Researcher: The target is the antitoxin HipB from Gammaproteobacteria: MQITSAKMLANAVRDQRKAQKITQSDTAKLVGIKQTTVSAFENMPEGTKVDTLFKLLAALDLELHVQPRNSNTETQNSNQKWNEEW

The starting nanobody, numbered sequentially along its chain, is: QVQLVESGGGVVQAGGSLRLSCAASGSTDPIVEMAWYRQAPGNVRRLVAAINAVNGIINYEDSVRGRFTISRDNAENTVSLQMNSLKPEDTAIYYCNVRVLNQELLRHVDSWGQGTQVTVSS

Co-folded model of the target and the binder:
Amino acid sequence: MQITSAKMLANAVRDQRKAQKITQSDTAKLVGIKQTTVSAFENMPEGTKVDTLFKLLAALDLELHVQPRNSNTETQNSNQKWNEEW
Amino acid sequence: QVQLVESGGGVVQAGGSLRLSCAASGSTDPIVEMAWYRQAPGNVRRLVAAINAVNGIINYEDSVRGRFTISRDNAENTVSLQMNSLKPEDTAIYYCNVRVLNQELLRHVDSWGQGTQVTVSS
């Protein structure tokens, strides 16, 4: 899934939590944070500390991958497509 | 480090029963899942039954559904597998698996028992 905003990330994390059938409270207990912190991330992620984000990812067995957006060829960018990989 | 002590394996005739037990100790990390796997000769290790420790959902391999029952004693961090109506096809080494959320690494980490032999004779 391509995620480009805090709100998209929050939605993806919430959807994964629901797919695993665990509550915000269950998620919070796993990583020693308050349920209200989980709720705040899911509803207003822009204010969430990065450390809290990684705890939430760990609780749901998720990991982040950082990738360039659509690598373009010289032609398109002029489109710099050769840079699809590091 | 989670330490696992398995017991209950052995030899039994087809149609018989065995109860496997596994006690987990030695870690303060939260348990996420407790499971039993088995490995028959010439095959890969496969899931038999698992309990999600967070939501309580239980899953069984199709071939054991209705014959095997996984259960957990939360007070002692013990997972058991009651195996009824055993068949020769159930012959395998059975492994206890406990998955924790390692709080230092922020990832799930598996621990495995030494394995216990179950042999079902015709």

Modeller: Every structure and outcome here is a computed prediction, and none is measured.

Researcher: Does p.Gln103Glu weaken the interaction between the nanobody and the target?

Modeller: No, the predicted interaction is essentially unaffected. Gln103, in CDR3, only grazes target Leu30, and glutamate finds no lasting partner, so there seems little to lose. The binder's Val32 settles against that leucine and its His108 hydrogen-bonds to the backbone of target Ala58, without net benefit. The starting design remains the parent sequence.

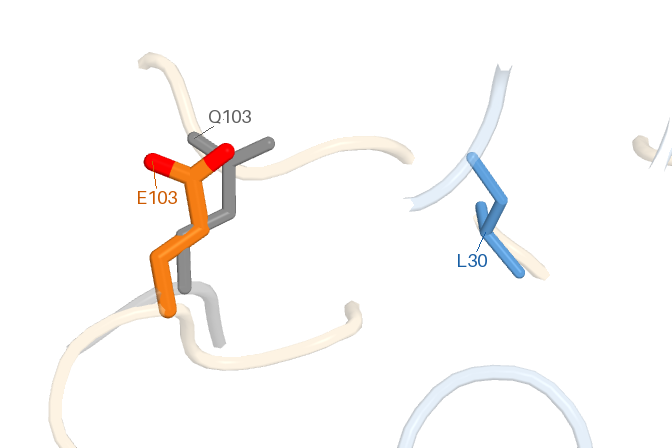
p.Gln103Glu near target Leu30, with the old side chain gray, the new one orange and target residues blue. The close-ups each come from a single predicted structure, whose polar contacts are dashed; the discussion ignores those that don't recur across predictions.

Researcher: Does p.Val54Phe do anything to binding at all?

Modeller: Yes, it weakens predicted binding. Val54, in CDR2, nestles against target Ile22, Asp26 and Leu30, where a loop meets a helix. With phenylalanine, the nanobody cannot be placed reliably. The ring may be too bulky for that space.

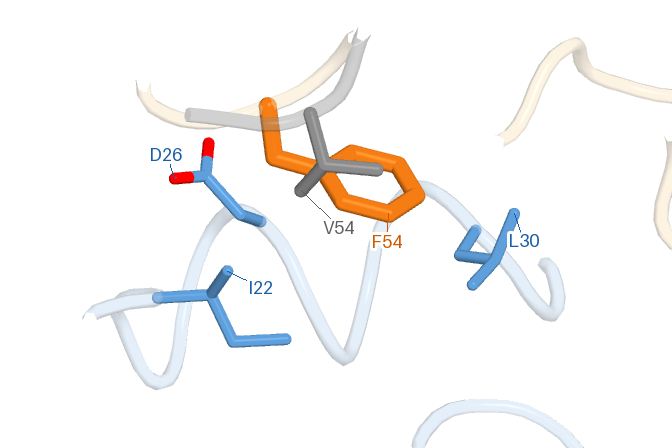
p.Val54Phe with target Ile22, Asp26 and Leu30.

Researcher: Judge p.Val54Lys+p.Asn55Ser: does binding to the target drop?

Modeller: Yes, it is predicted to drop sharply, and the binding pose becomes uncertain. Lysine puts a charge where valine meets largely nonpolar surface. Serine shortens the binder's Asn55, which hydrogen-bonds to the backbone of target Gln20 and Lys21 and rests against Ile22. Either mutation could be responsible, or both.

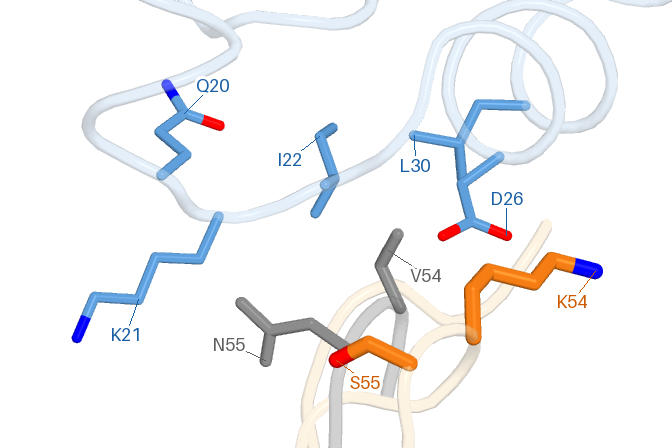
p.Val54Lys+p.Asn55Ser with target Gln20, Lys21, Ile22, Asp26 and Leu30.

Researcher: How should p.Leu106Phe be ranked against the parent sequence?

Modeller: Level with it in predicted binding. In CDR3, leucine and phenylalanine both lie against Phe54 and Ala58 on a target helix, and the binder's His108 again picks up the backbone of target Ala58. Either hydrophobic side chain seems to cover this patch adequately, and Leu106 stays.

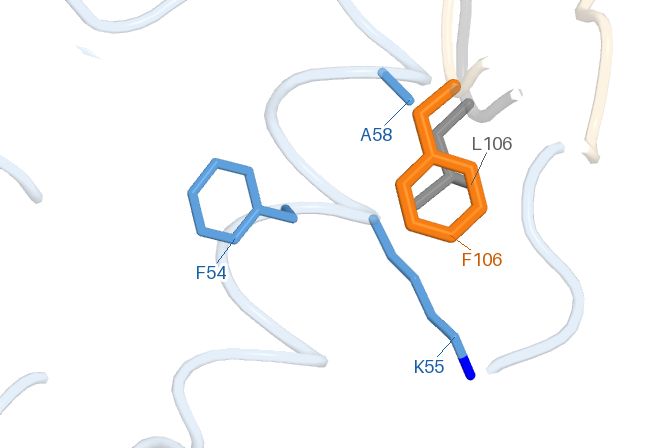
p.Leu106Phe with target Phe54, Lys55 and Ala58.

Researcher: Does p.Val54Ile weaken the interaction?

Modeller: No, the modelled interaction hardly changes. Isoleucine keeps valine's contacts with target Ile22 and Asp26 but gives up Leu30, which the binder's Val32 now touches. A slightly larger branched side chain apparently fits where phenylalanine does not, but it brings no advantage and is not kept.

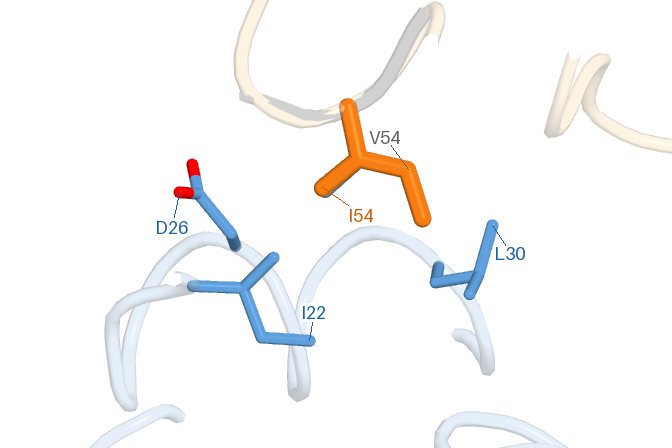
p.Val54Ile with target Ile22, Asp26 and Leu30.

Researcher: Does p.Leu101Phe do anything to binding?

Modeller: Not really, it is predicted to be neutral. Leu101, in CDR3, touches target Ala58, while phenylalanine also reaches Leu30, Val31 and Ala59. The binder's Gln103 gains a hydrogen bond to the backbone of target Leu30, and its Leu106 shifts from target Ala58 to Lys55. The wider contact does not translate into a gain, so the parent sequence stands.

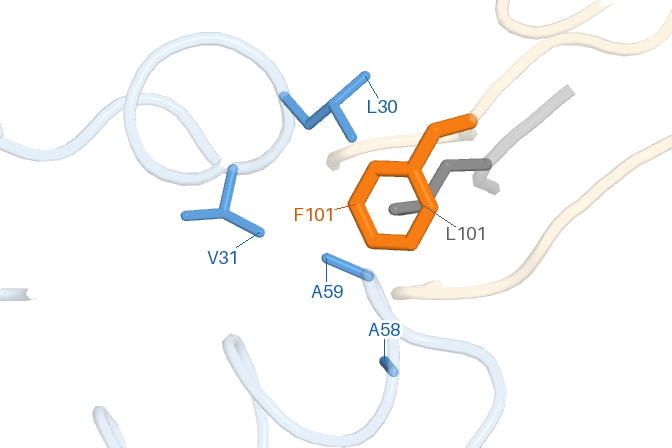
p.Leu101Phe with target Leu30, Val31, Ala58 and Ala59.

Researcher: Judge p.Val54Tyr: does binding drop?

Modeller: Yes, predicted binding drops. Valine's fit against target Ile22, Asp26 and Leu30 gives way to an uncertain pose. Since phenylalanine does the same and isoleucine is tolerated, ring size is a likelier cause than tyrosine's hydroxyl.

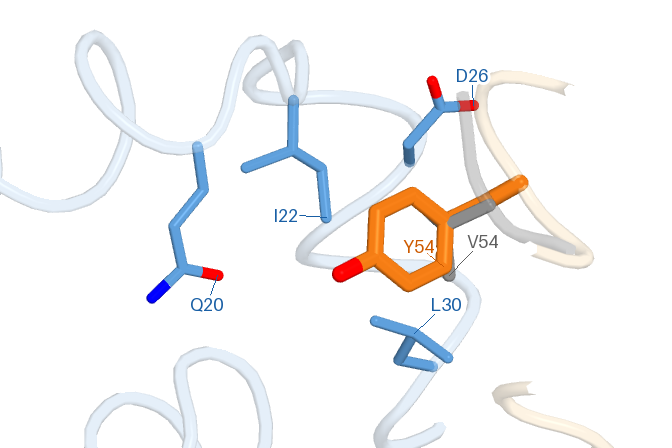
p.Val54Tyr with target Gln20, Ile22, Asp26 and Leu30.

Researcher: Where does p.Asn55Gly rank against the parent sequence?

Modeller: Far below it in predicted binding, with no dependable pose. Glycine removes the side chain from the CDR2 residue that hydrogen-bonds to the backbone of target Gln20 and Lys21, and it makes the loop more flexible. This mutation comes alone, which suggests that Asn55 is an anchor.

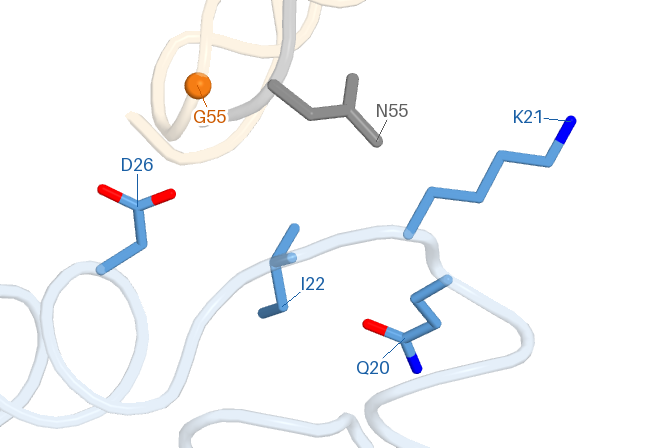
p.Asn55Gly with target Gln20, Lys21, Ile22 and Asp26.

Researcher: Does p.Ile57Glu weaken the interaction?

Modeller: No, it is expected to stay much the same. Ile57, in CDR2, leans on target Lys21, and glutamate forms a salt bridge with that lysine instead. The binder's Gln103 also bonds to the backbone of target Leu30. Charged groups give up favorable contacts with water to pair, which may explain the even trade. The parent sequence is still the starting design.

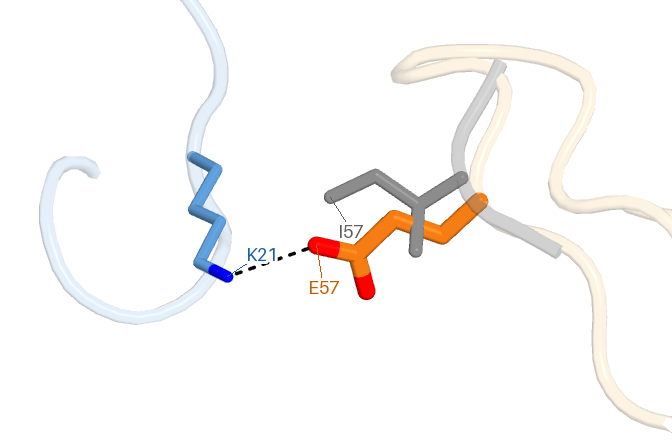
p.Ile57Glu with target Lys21.

Researcher: Does p.Gln103Arg do anything to binding?

Modeller: Yes, it strengthens predicted binding. Where glutamine merely brushes target Leu30, arginine hydrogen-bonds to the backbone of Lys29 and Leu30 and lies along Val31. The binder's Leu106 also gains contact with target Lys55. Those backbone groups sit at the end of a helix, where exposed carbonyl oxygens probably suit a long, positively charged donor. Glutamate could not serve that role. This candidate becomes the parent sequence.

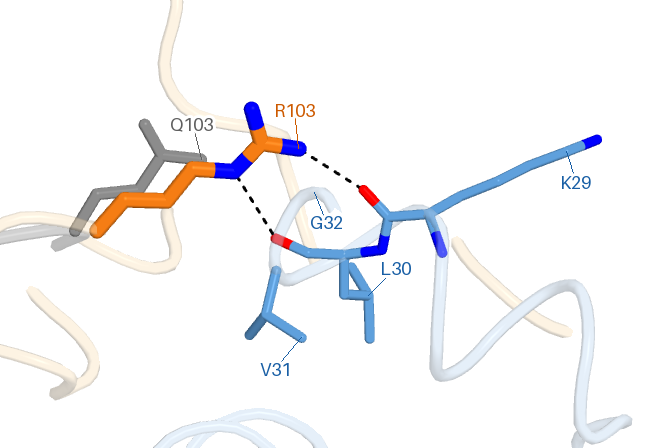
p.Gln103Arg with target Lys29, Leu30, Val31 and Gly32.

Researcher: Judge p.Val32Trp+p.Leu101Ile: does binding drop?

Modeller: No, it climbs in the prediction. Val32, in CDR1, has little contact with target Leu30, whereas tryptophan spreads across Gln20, Ile22 and Leu30. Leu101, which in this parent touches target Val31, Ala58 and Ala59, becomes an isoleucine that meets Leu30 instead. The binder's Arg99 gains a salt bridge with target Asp61, and its His108 a hydrogen bond to the backbone of target Ala59. This candidate cannot divide the credit between the mutations, and both enter the parent sequence.

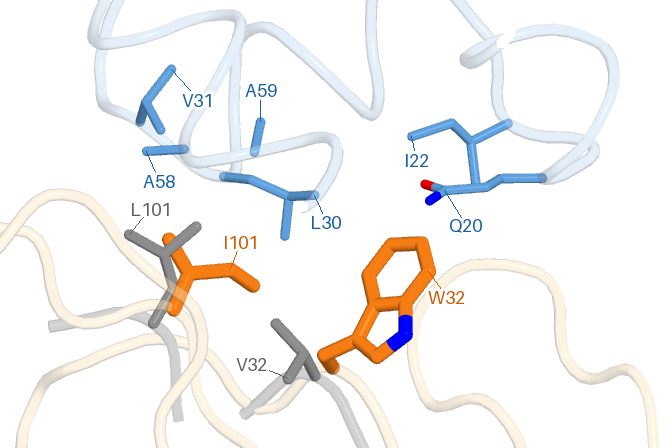
p.Val32Trp+p.Leu101Ile with target Gln20, Ile22, Leu30, Val31, Ala58 and Ala59.

Researcher: How should p.Pro30Ile+p.Arg99Asp be ranked?

Modeller: Far below the parent sequence in predicted binding, and its placement is unreliable. Pro30 rests on target Leu30 and may stiffen CDR1. In CDR3, aspartate replaces the arginine paired with target Asp61, potentially turning attraction into repulsion. Both are plausible costs, but they cannot be separated here.

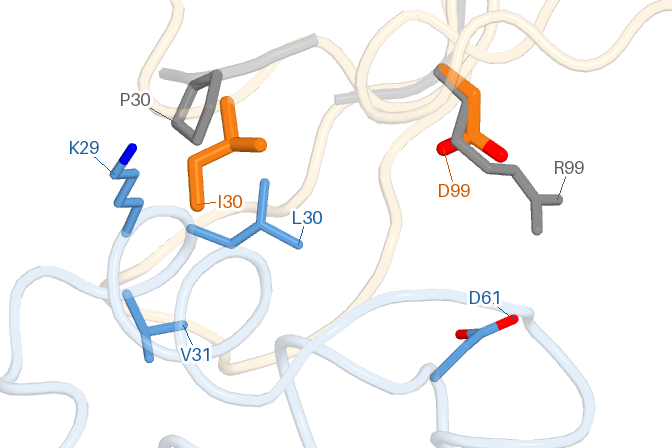
p.Pro30Ile+p.Arg99Asp laid onto the earlier design's pose, with target Lys29, Leu30, Val31 and Asp61.

Researcher: Does p.Trp32Val weaken the interaction?

Modeller: Yes, it weakens the predicted interaction. Valine loses tryptophan's reach to target Gln20 and Ile22 and only skims Leu30. The binder's His108 also loses its bond to the backbone of target Ala59, though Ile101 picks up target Ala58. Because isoleucine remains at binder position 101, this reversal shows that tryptophan itself contributes, probably by covering surface that valine leaves open. Trp32 stays.

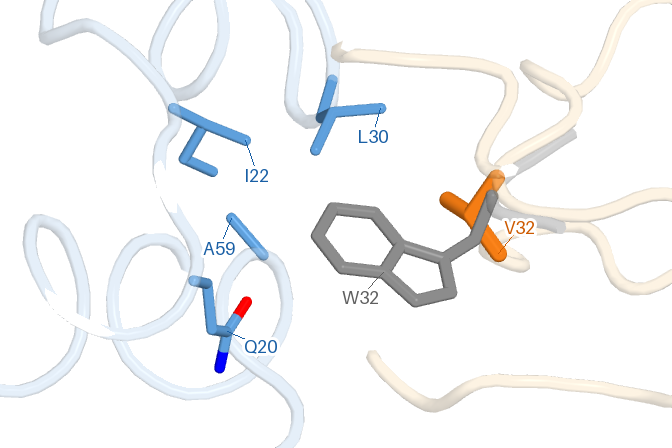
p.Trp32Val with target Gln20, Ile22, Leu30 and Ala59.

Researcher: Does p.Pro30Thr+p.Asn55Ser do anything to binding?

Modeller: Yes, it greatly weakens predicted binding. Threonine keeps only a trace of proline's contact with target Leu30. Serine stays near target Gln20, Lys21 and Ile22 but lacks asparagine's backbone hydrogen bonds, perhaps because it is too short. That fits the glycine result, although the loss of proline may contribute too.

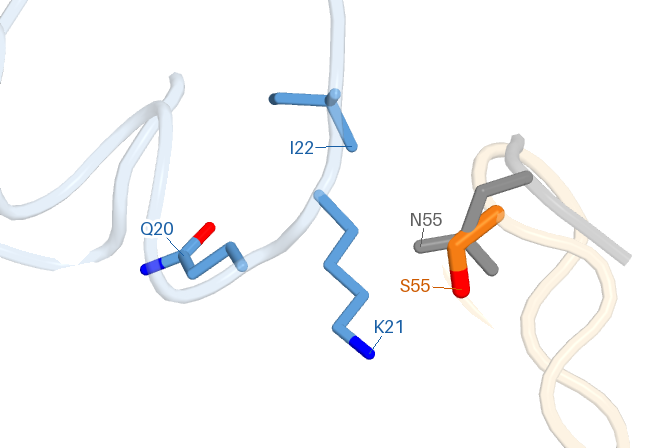
p.Asn55Ser with target Gln20, Lys21 and Ile22.

Researcher: Judge p.Arg107Trp: does binding drop?

Modeller: Yes, modelled binding falls steeply. At this CDR3 position, both arginine and tryptophan make only glancing contact with target Ala58. The neighboring His108 trades its hydrogen bond to the backbone of target Ala59 for one to Asp61. These small shifts do not explain so large a loss. The parent sequence keeps Arg107.

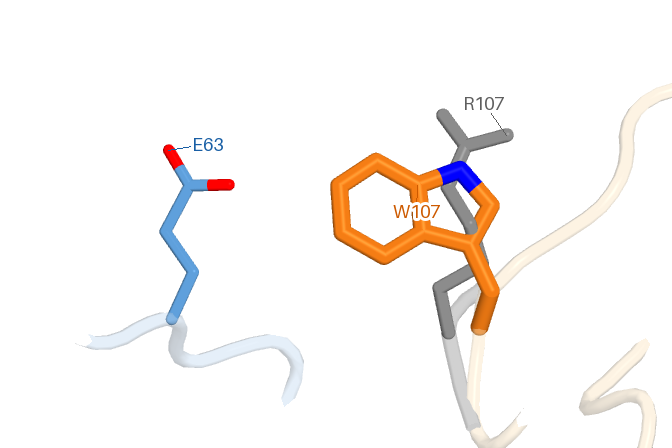
p.Arg107Trp with target Glu63.

Researcher: Where does p.Asn55Tyr rank?

Modeller: Far below the parent sequence in predicted binding, with no well-defined pose. Tyrosine can donate a hydrogen bond, but from the tip of a large ring, so it is unlikely to reproduce asparagine's hold on the backbone of target Gln20 and Lys21. With glycine also faring badly, the site seems to need a polar group at the right distance.

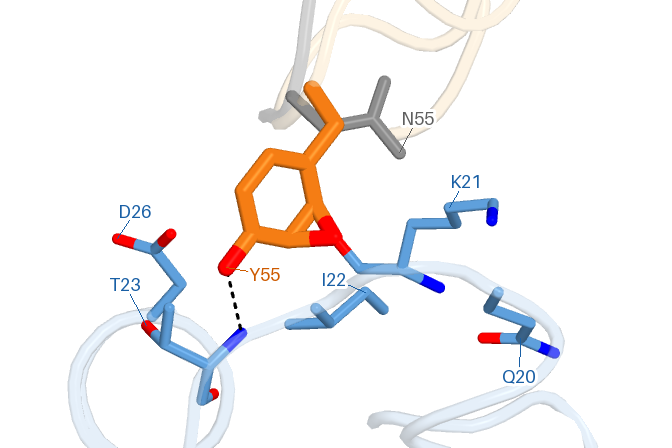
p.Asn55Tyr with target Gln20, Lys21, Ile22, Thr23 and Asp26.

Researcher: Does p.His108Tyr weaken the interaction?

Modeller: No, the predicted interaction tightens. His108, in CDR3, hydrogen-bonds to the backbone of target Ala58 and Ala59 and touches Asp61. Tyrosine gives up the Ala58 bond, keeps the one to Ala59, and lays its ring against Ala59 and Asp61. The binder's Ile101 gains target Ala58, while its Val54 loses target Leu30. The larger ring probably covers this helix end well enough to outweigh those losses, and the mutation is kept.

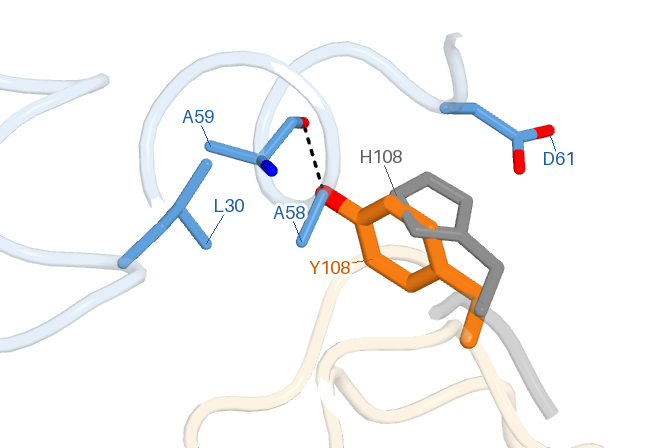
p.His108Tyr with target Leu30, Ala58, Ala59 and Asp61.

Researcher: Which design is best overall?

Modeller: The one carrying p.Val32Trp+p.Leu101Ile+p.Gln103Arg+p.His108Tyr. It is predicted to bind far better than the starting design, and its interface is modelled with confidence.

Its sequence is: QVQLVESGGGVVQAGGSLRLSCAASGSTDPIWEMAWYRQAPGNVRRLVAAINAVNGIINYEDSVRGRFTISRDNAENTVSLQMNSLKPEDTAIYYCNVRVINRELLRYVDSWGQGTQVTVSS

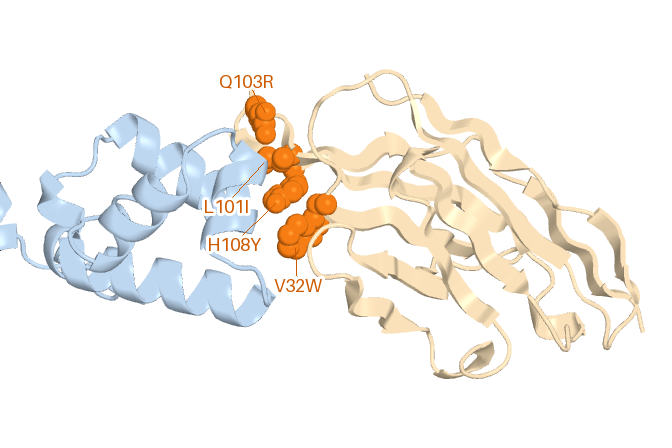
The whole final complex, with the target pale blue, the binder pale orange and the side chains that differ from the start as orange spheres.

Researcher: What does this target want from a binder?

Modeller: The predictions favor nonpolar cover around target Ile22 and Leu30, flanked by hydrogen bonds to the target's backbone. The binder's Trp32 supplies a broad ring there, joined by Pro30 and Ile101 on the leucine and by a compact, branched valine or isoleucine at binder position 54. Leucine or phenylalanine at binder position 106 covers target Phe54 and Ala58.

For the backbone bonds, the predictions favor the binder's Asn55 at target Gln20, its Arg103 at target Lys29 and Leu30, and its Tyr108 at target Ala59. The binder's Arg99 pairs with target Asp61, though its value, like that of Pro30 and Ile101, is never isolated.

Extra bulk at binder positions 101 and 106, or a salt bridge from position 57, brings no predicted gain. The changes to avoid in the binder are aromatic rings at position 54, replacing Asn55, shrinking Trp32 to valine, and putting tryptophan in place of Arg107, which is costly despite how little that residue touches the target.